Binding a bacterial DUF3990 domain with a designed minibinder

The site on this bacterial DUF3990 domain-containing protein poses a problem of mixed chemistry. Aromatic rings and a methionine lie among acidic, basic and small polar side chains, many of them on loops. A binder has to cover the nonpolar surfaces while finding partners for the polar groups that it takes away from water. The candidate here is a helical minibinder of 63 residues.

Target sequence: MNDRIEVYGYHGTSQTKAASILKNGFLSSDNDYDWLGTGIYFFQDAPMRAKKWATEMHPDEPAVICSLIELDNCIDLFDIMWFPILKNVYNLFDEEYRSTNRPFPKQNPSRSKAHRLDCAFFNYASQFLSRQGQIVTSIRAVFVEGECIFPDSAIFDLAHVQIAVRNPAVIKESYLV

Starting binder sequence: LKEELGKMNLADLADLLEEVEDIDDELAQEVADMAKKRLVEDEPSPDVGRAVKDFLDEFAASR

The predicted pose of the binder on its target:
Amino acid sequence: MNDRIEVYGYHGTSQTKAASILKNGFLSSDNDYDWLGTGIYFFQDAPMRAKKWATEMHPDEPAVICSLIELDNCIDLFDIMWFPILKNVYNLFDEEYRSTNRPFPKQNPSRSKAHRLDCAFFNYASQFLSRQGQIVTSIRAVFVEGECIFPDSAIFDLAHVQIAVRNPAVIKESYLV
Amino acid sequence: LKEELGKMNLADLADLLEEVEDIDDELAQEVADMAKKRLVEDEPSPDVGRAVKDFLDEFAASR
């Protein structure tokens, strides 16, 4: 019996980068500001959202890769079970900064919307859980962005499901779409 | 100056642009140009990349 959860993730990039990815595999980003921490980022089940992103960033040569992603060992924020766990991990994260007198990462209320606190936290949480014997290969969350689809709507026109893949081995199949 | 900008990631450049955009037009333009380049190079998550792109477009439109 196969208990694996598999989804399609869409990665918007350039044609040049997509060709390299298909030949050589994905390279993880290691920015200190990406919401879910270090990883390869995908839009779940949203090819047109990925196309829009690719066109915005690479207007001369946009490309979208579709990948089959195994969500085994995922910090999955689709359901509420993880939130109490993450709150407890946050207390340890906070204590580590206080006990070592290090500057606490701050969300920057800036135009970049850099998620430095969330990024540092999810990297910490992934490493902490790994030390406890719980491997984390991906993180999945709903991101709400864009504008209300009409005045006073609670629906935002760029809302999407993000997957940050921390271990490329869970990316099974990839192809241009 | 250009050497120092070359060490900054996308979010750092956006933060700097926010600080200098109304103070020093020449520096602001150099920061914006570097941020445009870094936007492609850094491969930011979509949420950050969109926010910075919108900021850079607004900056360009205001000149």

All structures and effects on binding are computed rather than measured, each outcome reflecting how a model rates the predicted interface.

In the starting complex, the binder's second helix meets target Tyr33 and a loop around target Arg111. The binder loop from Asp42 to Ser45 runs past target Lys17 and Asp34, then leads into the fourth helix, whose first residues lie against target Phe43, Trp53 and Phe143. Each trial applies one or more mutations, chosen by a script, to the working design, meaning the best design so far.

With the starting design as the baseline, D42H lowers predicted affinity for the target. Binder Asp42 is a loop residue that hydrogen bonds to target Tyr33 and, through its backbone, to target Asn31. The histidine variant cannot be placed reliably on the target, so its contacts are unknown. A larger, mostly neutral ring may suit this loop less well than a short carboxylate. Asp42 stays.

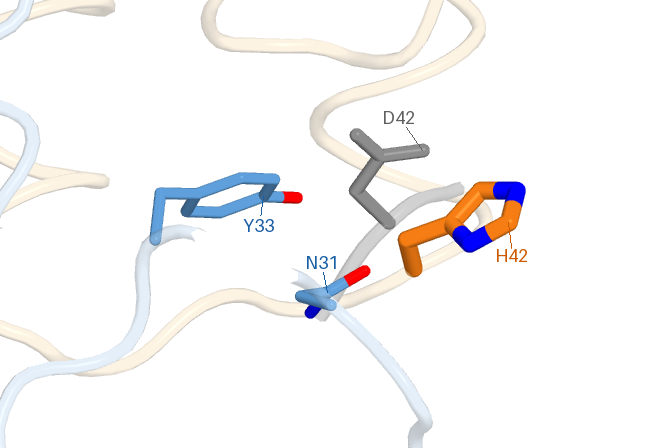
D42H beside target Asn31 and Tyr33, with the old side chain in gray, the new one in orange and target residues in blue. Throughout, dashed lines are the polar contacts of just the one model drawn; the text goes by what most predictions agree on, which may be fewer bonds.

Introducing N9V into the binder lowers its predicted affinity. Binder Asn9, in the loop just before the second helix, hydrogen bonds to target Asp32 and rests against target Tyr33. Again the variant has no dependable bound arrangement. Valine lacks the amide and favors different backbone shapes, and either difference could matter here. The mutation is dropped.

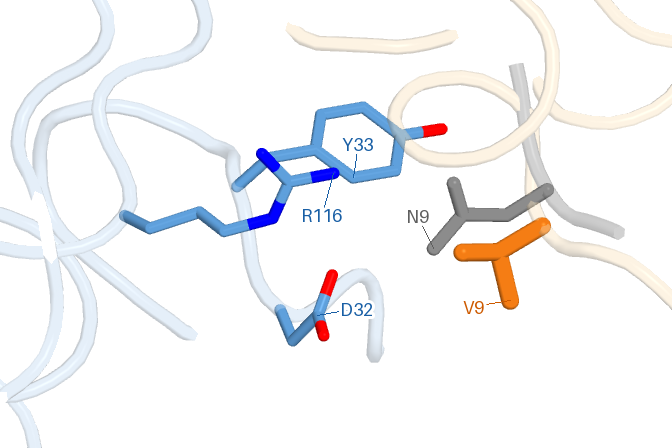
N9V with target Asp32, Tyr33 and Arg116.

For P44Y, the model reports improved binding to the target. The binder's loop proline touches target Tyr33, whereas tyrosine reaches both Tyr33 and target Trp53. A ring that spans two aromatic side chains plausibly buries more nonpolar surface. The loop also settles differently: binder Asp42 trades its earlier hydrogen bonds for a backbone bond to target Lys17, and binder Glu43 gains one to target Ser29. Tyr44 enters the working design.

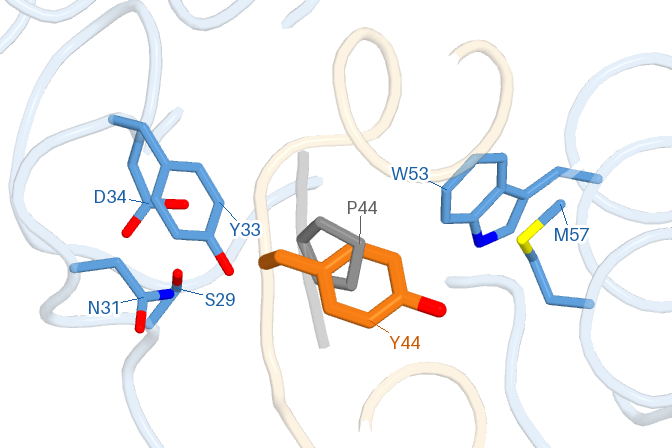
P44Y among target Ser29, Asn31, Tyr33, Asp34, Trp53 and Met57.

The N9V variant, now made with Tyr44 present, shows greatly reduced binding in the prediction. Valine keeps the contact with target Tyr33 but loses the hydrogen bond to target Asp32. Farther away, binder Glu43 loses its backbone bonds to target Ser29 and Asn31, and binder Tyr44 leaves Tyr33. Asparagine may therefore help to seat the binder as a whole, beyond supplying one bond. It is retained.

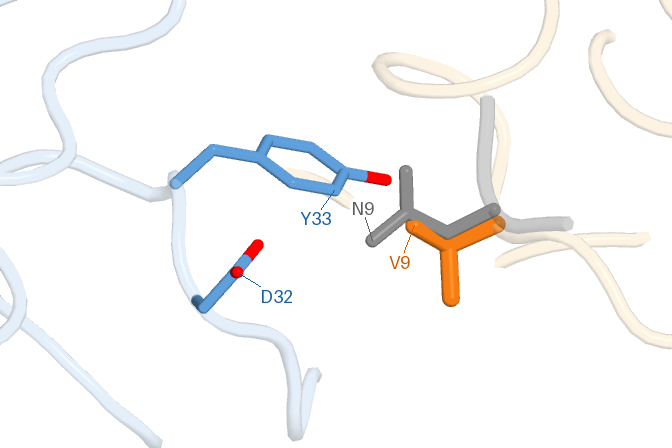
N9V next to target Asp32 and Tyr33.

Once D54Y is introduced, the binder is expected to be neither tighter nor weaker. Asp54, on the binder's fourth helix, only grazes target Arg111, and tyrosine finds no lasting partner. An aromatic ring apparently offers little where it has no surface to cover. The working design keeps Asp54.

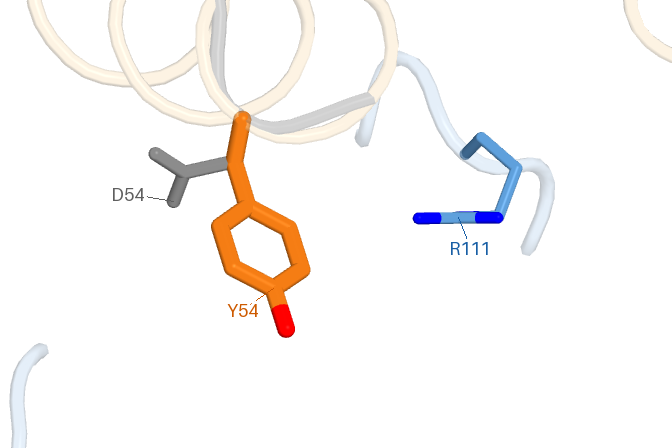
D54Y shown with target Arg111.

After K53V, modelled binding deteriorates. Both lysine and valine at this position on the fourth helix touch target Met57, so the direct contacts do not explain the loss. Backbone-mediated hydrogen bonds from the binder loop to target Ser29 and Trp35 disappear, although other contacts form. One possibility is that a short, beta-branched residue supports the helix less well than a long, flexible one. Binder Lys53 remains.

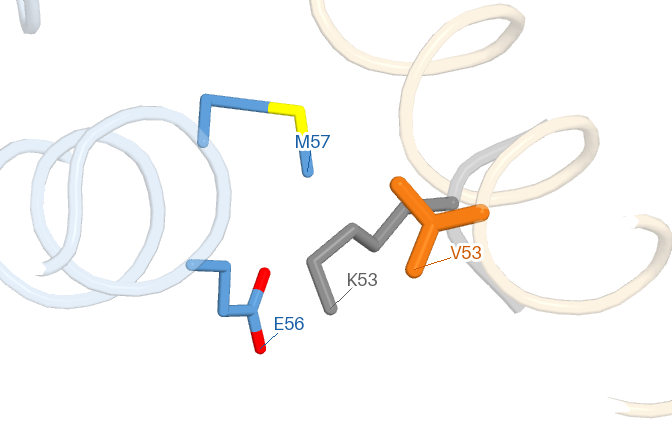
K53V near target Glu56 and Met57.

Relative to the working design, F55Y keeps predicted affinity at about baseline. Either ring on the binder's fourth helix lies against target Arg111, as aromatic faces often do with arginine. The added hydroxyl gains no hydrogen bond, suggesting that the ring is the useful part. The mutation is not adopted.

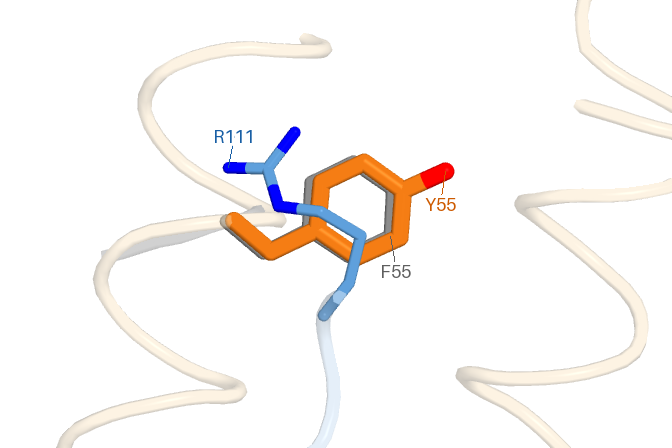
F55Y alongside target Arg111.

Introducing L1M+A11V+V48A raises the binder's predicted affinity. Neither residue at binder position 1 makes a persistent contact with the target. On the second helix, Val11 keeps alanine's contact with target Tyr33 and extends to target Ala114, while on the fourth helix the smaller Ala48 still touches Tyr33. Binder Asp47 gains a contact with target Trp35 and a hydrogen bond to target Gln162, though some packing against target Ser112 and His115 is lost. Redistributing bulk around Tyr33 may improve the fit, but no single mutation can be credited. All three are carried forward.

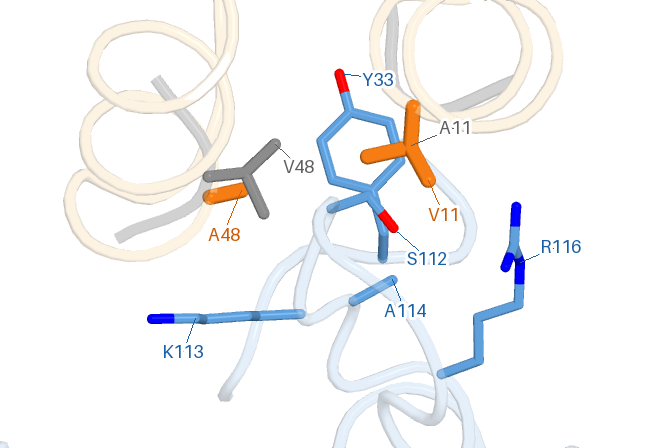
A11V+V48A with target Tyr33, Ser112, Lys113, Ala114 and Arg116.

The model's verdict on R50S is improved binding. Arg50, on the binder's fourth helix, forms a salt bridge with target Glu56 and touches target Glu145 and Leu158, but it also brings its positive charge close to target Arg49. Serine gives up all of these and hydrogen bonds to target Trp53. Nearby, the backbone of binder Pro46 gains a bond to Trp53, and binder Asp47 gains one to target Trp35. Relief from repulsion and a closer fit against the tryptophans probably outweigh the lost salt bridge. Ser50 joins the working design.

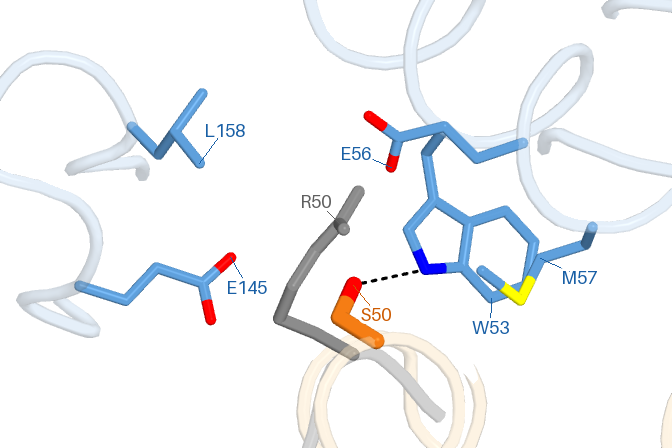
R50S among target Trp53, Glu56, Met57, Glu145 and Leu158.

The Y44G variant shows sharply reduced binding in the model. Binder Tyr44 by now lies against target Tyr33, Trp53 and Met57, whereas glycine merely brushes target Ser29, Asn31, Asp34 and Tyr41. The backbones of binder Glu41 and Asp42 also let go of target Lys17. Together with the earlier replacement of proline, this suggests that the large ring both fills a nonpolar space and steadies the loop. Tyr44 is kept.

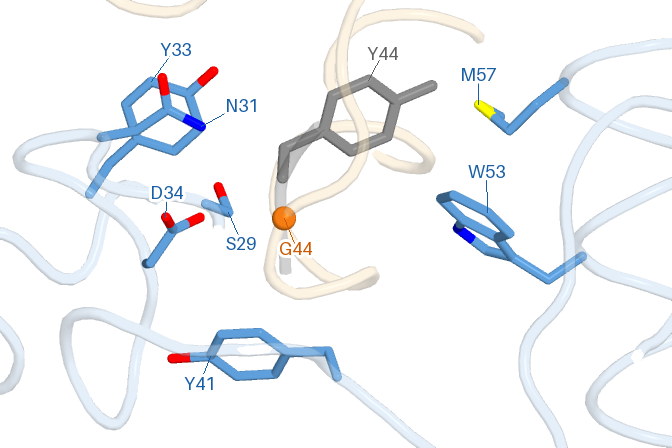
Y44G with target Ser29, Asn31, Tyr33, Asp34, Tyr41, Trp53 and Met57.

With E43Q+Y44E+A51I in place, the design is predicted to become a much weaker binder. Binder Glu43 has a salt bridge to target Lys17 and contacts with target Leu27, Ser29 and Asn31, which glutamine exchanges for a hydrogen bond to target Tyr33. The new Glu44 takes over the salt bridge and bonds to target His11, but the tyrosine's nonpolar contacts vanish. On the fourth helix, Ile51 adds target Ser112 to alanine's contact with target Lys113. Loss of the ring is a likely contributor, given the glycine result, although the three effects cannot be separated. None is carried forward.

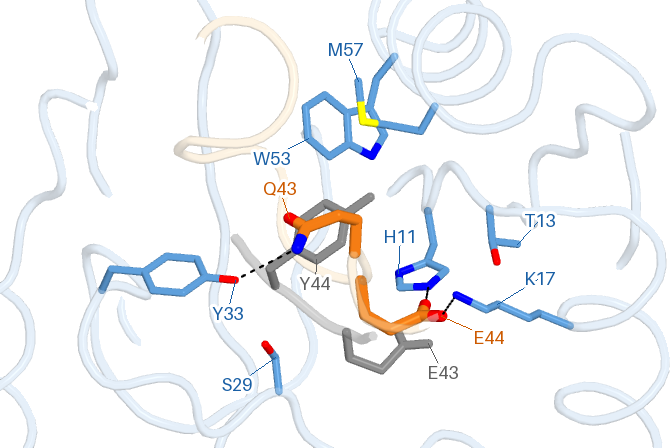
E43Q+Y44E with target His11, Thr13, Lys17, Ser29, Tyr33, Trp53 and Met57.

Computed binding after L39M remains comparable. Leu39, on the binder's third helix, skims target Met57 and His58, and methionine makes fuller contact with Met57. Meanwhile the hydrogen bond from binder Asn9 to target Asp32 is lost. The two changes may offset each other, or both may be minor, which cautions against attributing the value of Asn9 to that bond alone. Leu39 stays.

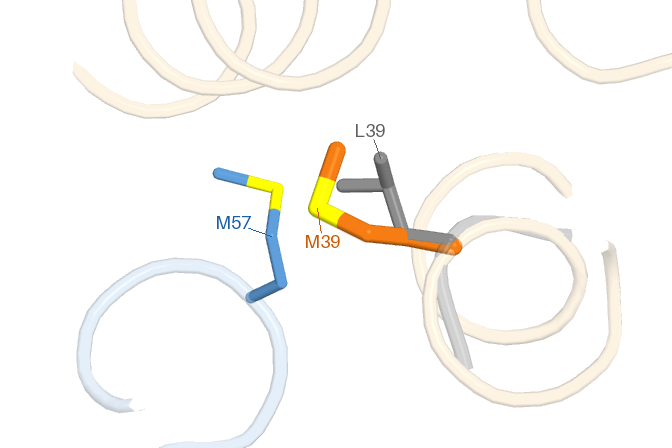
L39M beside target Met57.

Against the working design, V11L+G49I+S50M greatly lowers predicted affinity. Before mutation, binder Val11 fits against target Tyr33, Ser112 and Ala114, binder Gly49 just reaches target Met57, and binder Ser50 bonds to target Trp53. No trustworthy complex emerges for the variant. All three replacements add bulk and one removes a hydroxyl, so crowding is a reasonable guess, but its source is unresolved. The set is discarded.

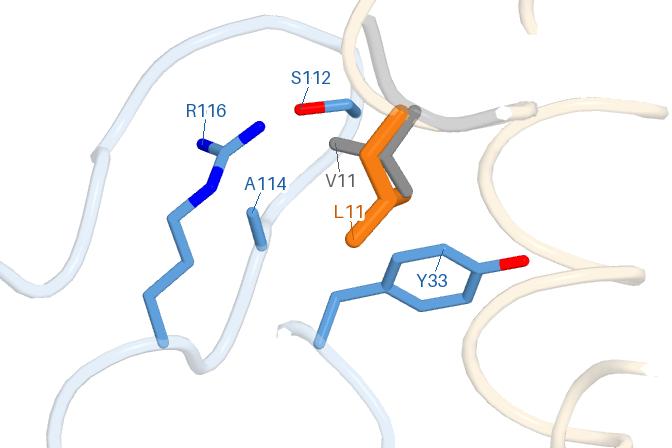
V11L, with the variant laid onto the earlier design's pose, near target Tyr33, Ser112, Ala114 and Arg116.

Introducing N9G+D42E+E43D lowers the binder's expected affinity by a wide margin. The original loop residues bond to target Asp32, Lys17, Ser29 and Asn31, and the variant's placement is too uncertain to show what survives. Both acidic replacements preserve charge while altering reach, and glycine removes the amide and loosens the backbone. Since binder position 9 is already sensitive on its own, the acidic mutations cannot be assumed harmful. The working design is unchanged.

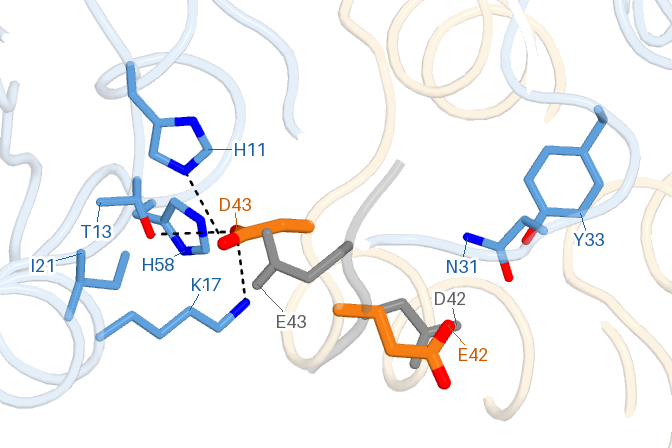
D42E+E43D with target His11, Thr13, Lys17, Ile21, Asn31, Tyr33 and His58.

For K53R, the model returns essentially unaltered binding. Arginine lies against target Met57 just as the binder's lysine does. Set beside the valine result, this suggests that the position accepts long, flexible, positively charged side chains, with no extra benefit from a guanidinium group. Lysine is retained.

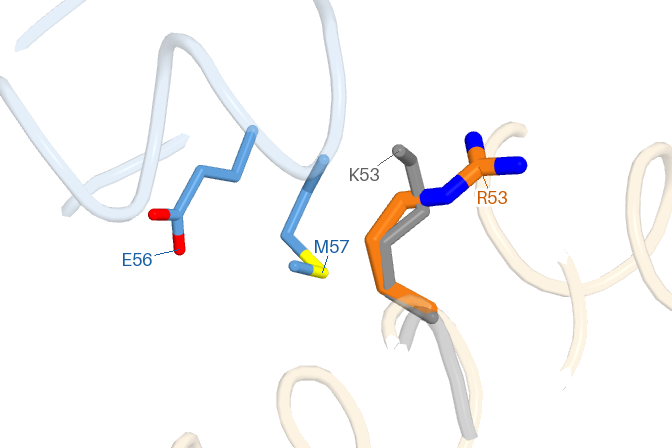
K53R near target Glu56 and Met57.

The G49M variant shows much poorer predicted binding. Glycine on the binder's fourth helix scarcely meets target Met57, while methionine contacts both Met57 and target Trp53. Elsewhere, binder Glu41 loses its backbone bond to target Lys17, and binder Glu43 loses packing against target Ser29 while gaining a bond to target His11. The added side chain may act as a wedge, making local contacts at the cost of shifting the rest of the interface. Gly49 remains.

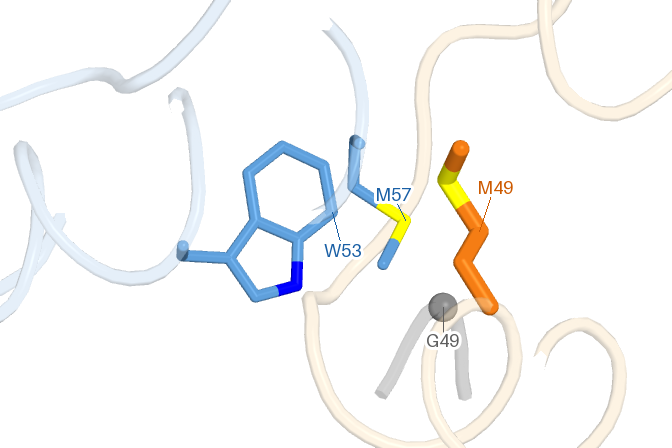
G49M with target Trp53 and Met57.

Once L10E+L39M+P46Y is introduced, the binder becomes far weaker in the prediction. Binder Leu10 and Leu39 have only glancing contacts, but Pro46, at the start of the fourth helix, nests among target Tyr41, Phe43, Trp53 and Gln162. The variant yields no reliable binding geometry. L39M is tolerated alone, so suspicion falls on the other two: tyrosine may overfill the proline's pocket, and glutamate may disturb the packing of the binder's second helix. The mutations are not adopted.

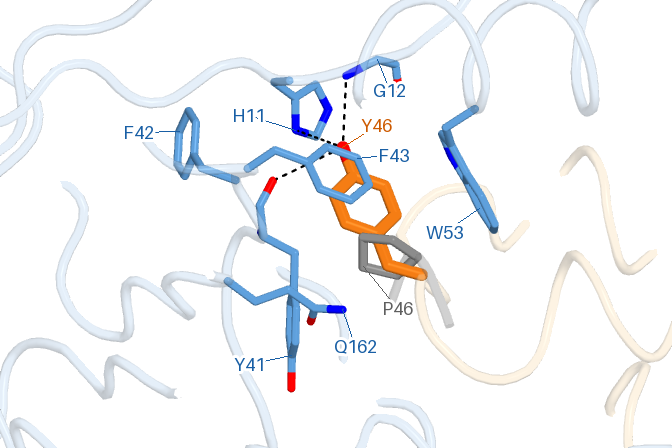
P46Y among target His11, Gly12, Tyr41, Phe42, Phe43, Trp53 and Gln162.

The best design overall carries L1M+A11V+P44Y+V48A+R50S. It is predicted to bind far better than the starting design, and its interface is modelled with confidence.

Final binder sequence: MKEELGKMNLVDLADLLEEVEDIDDELAQEVADMAKKRLVEDEYSPDAGSAVKDFLDEFAASR

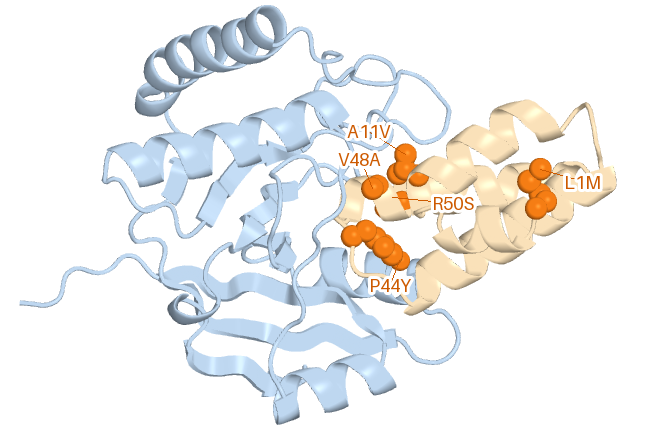
The whole final complex, with the target in pale blue, the binder in pale orange and the side chains that differ from the start as orange spheres.

For this target, the predictions favor a large aromatic residue at binder position 44, spanning target Tyr33, Trp53 and Met57, followed by compact residues on the fourth helix. Gly49 and Ser50 have direct support from single mutations. Val11 and Ala48 are favored only as part of a group, and the case for Pro46 rests mainly on its position in an aromatic pocket.

Around this center, the predictions favor asparagine at binder position 9 and a long basic side chain at 53, and they accept either phenylalanine or tyrosine at 55. The modelled interface also pairs binder acids with target bases: Glu43 with Lys17, Asp12 and Asp15 with Arg116, and Glu21 and Glu58 with Arg111. Binder Asp47 hydrogen bonds to target Trp35, His115 and Gln162, although none of these acids is tested alone. The changes to avoid in the binder are removal of the ring at 44, bulk at 49, arginine at 50, valine at 9 or 53, and histidine at 42.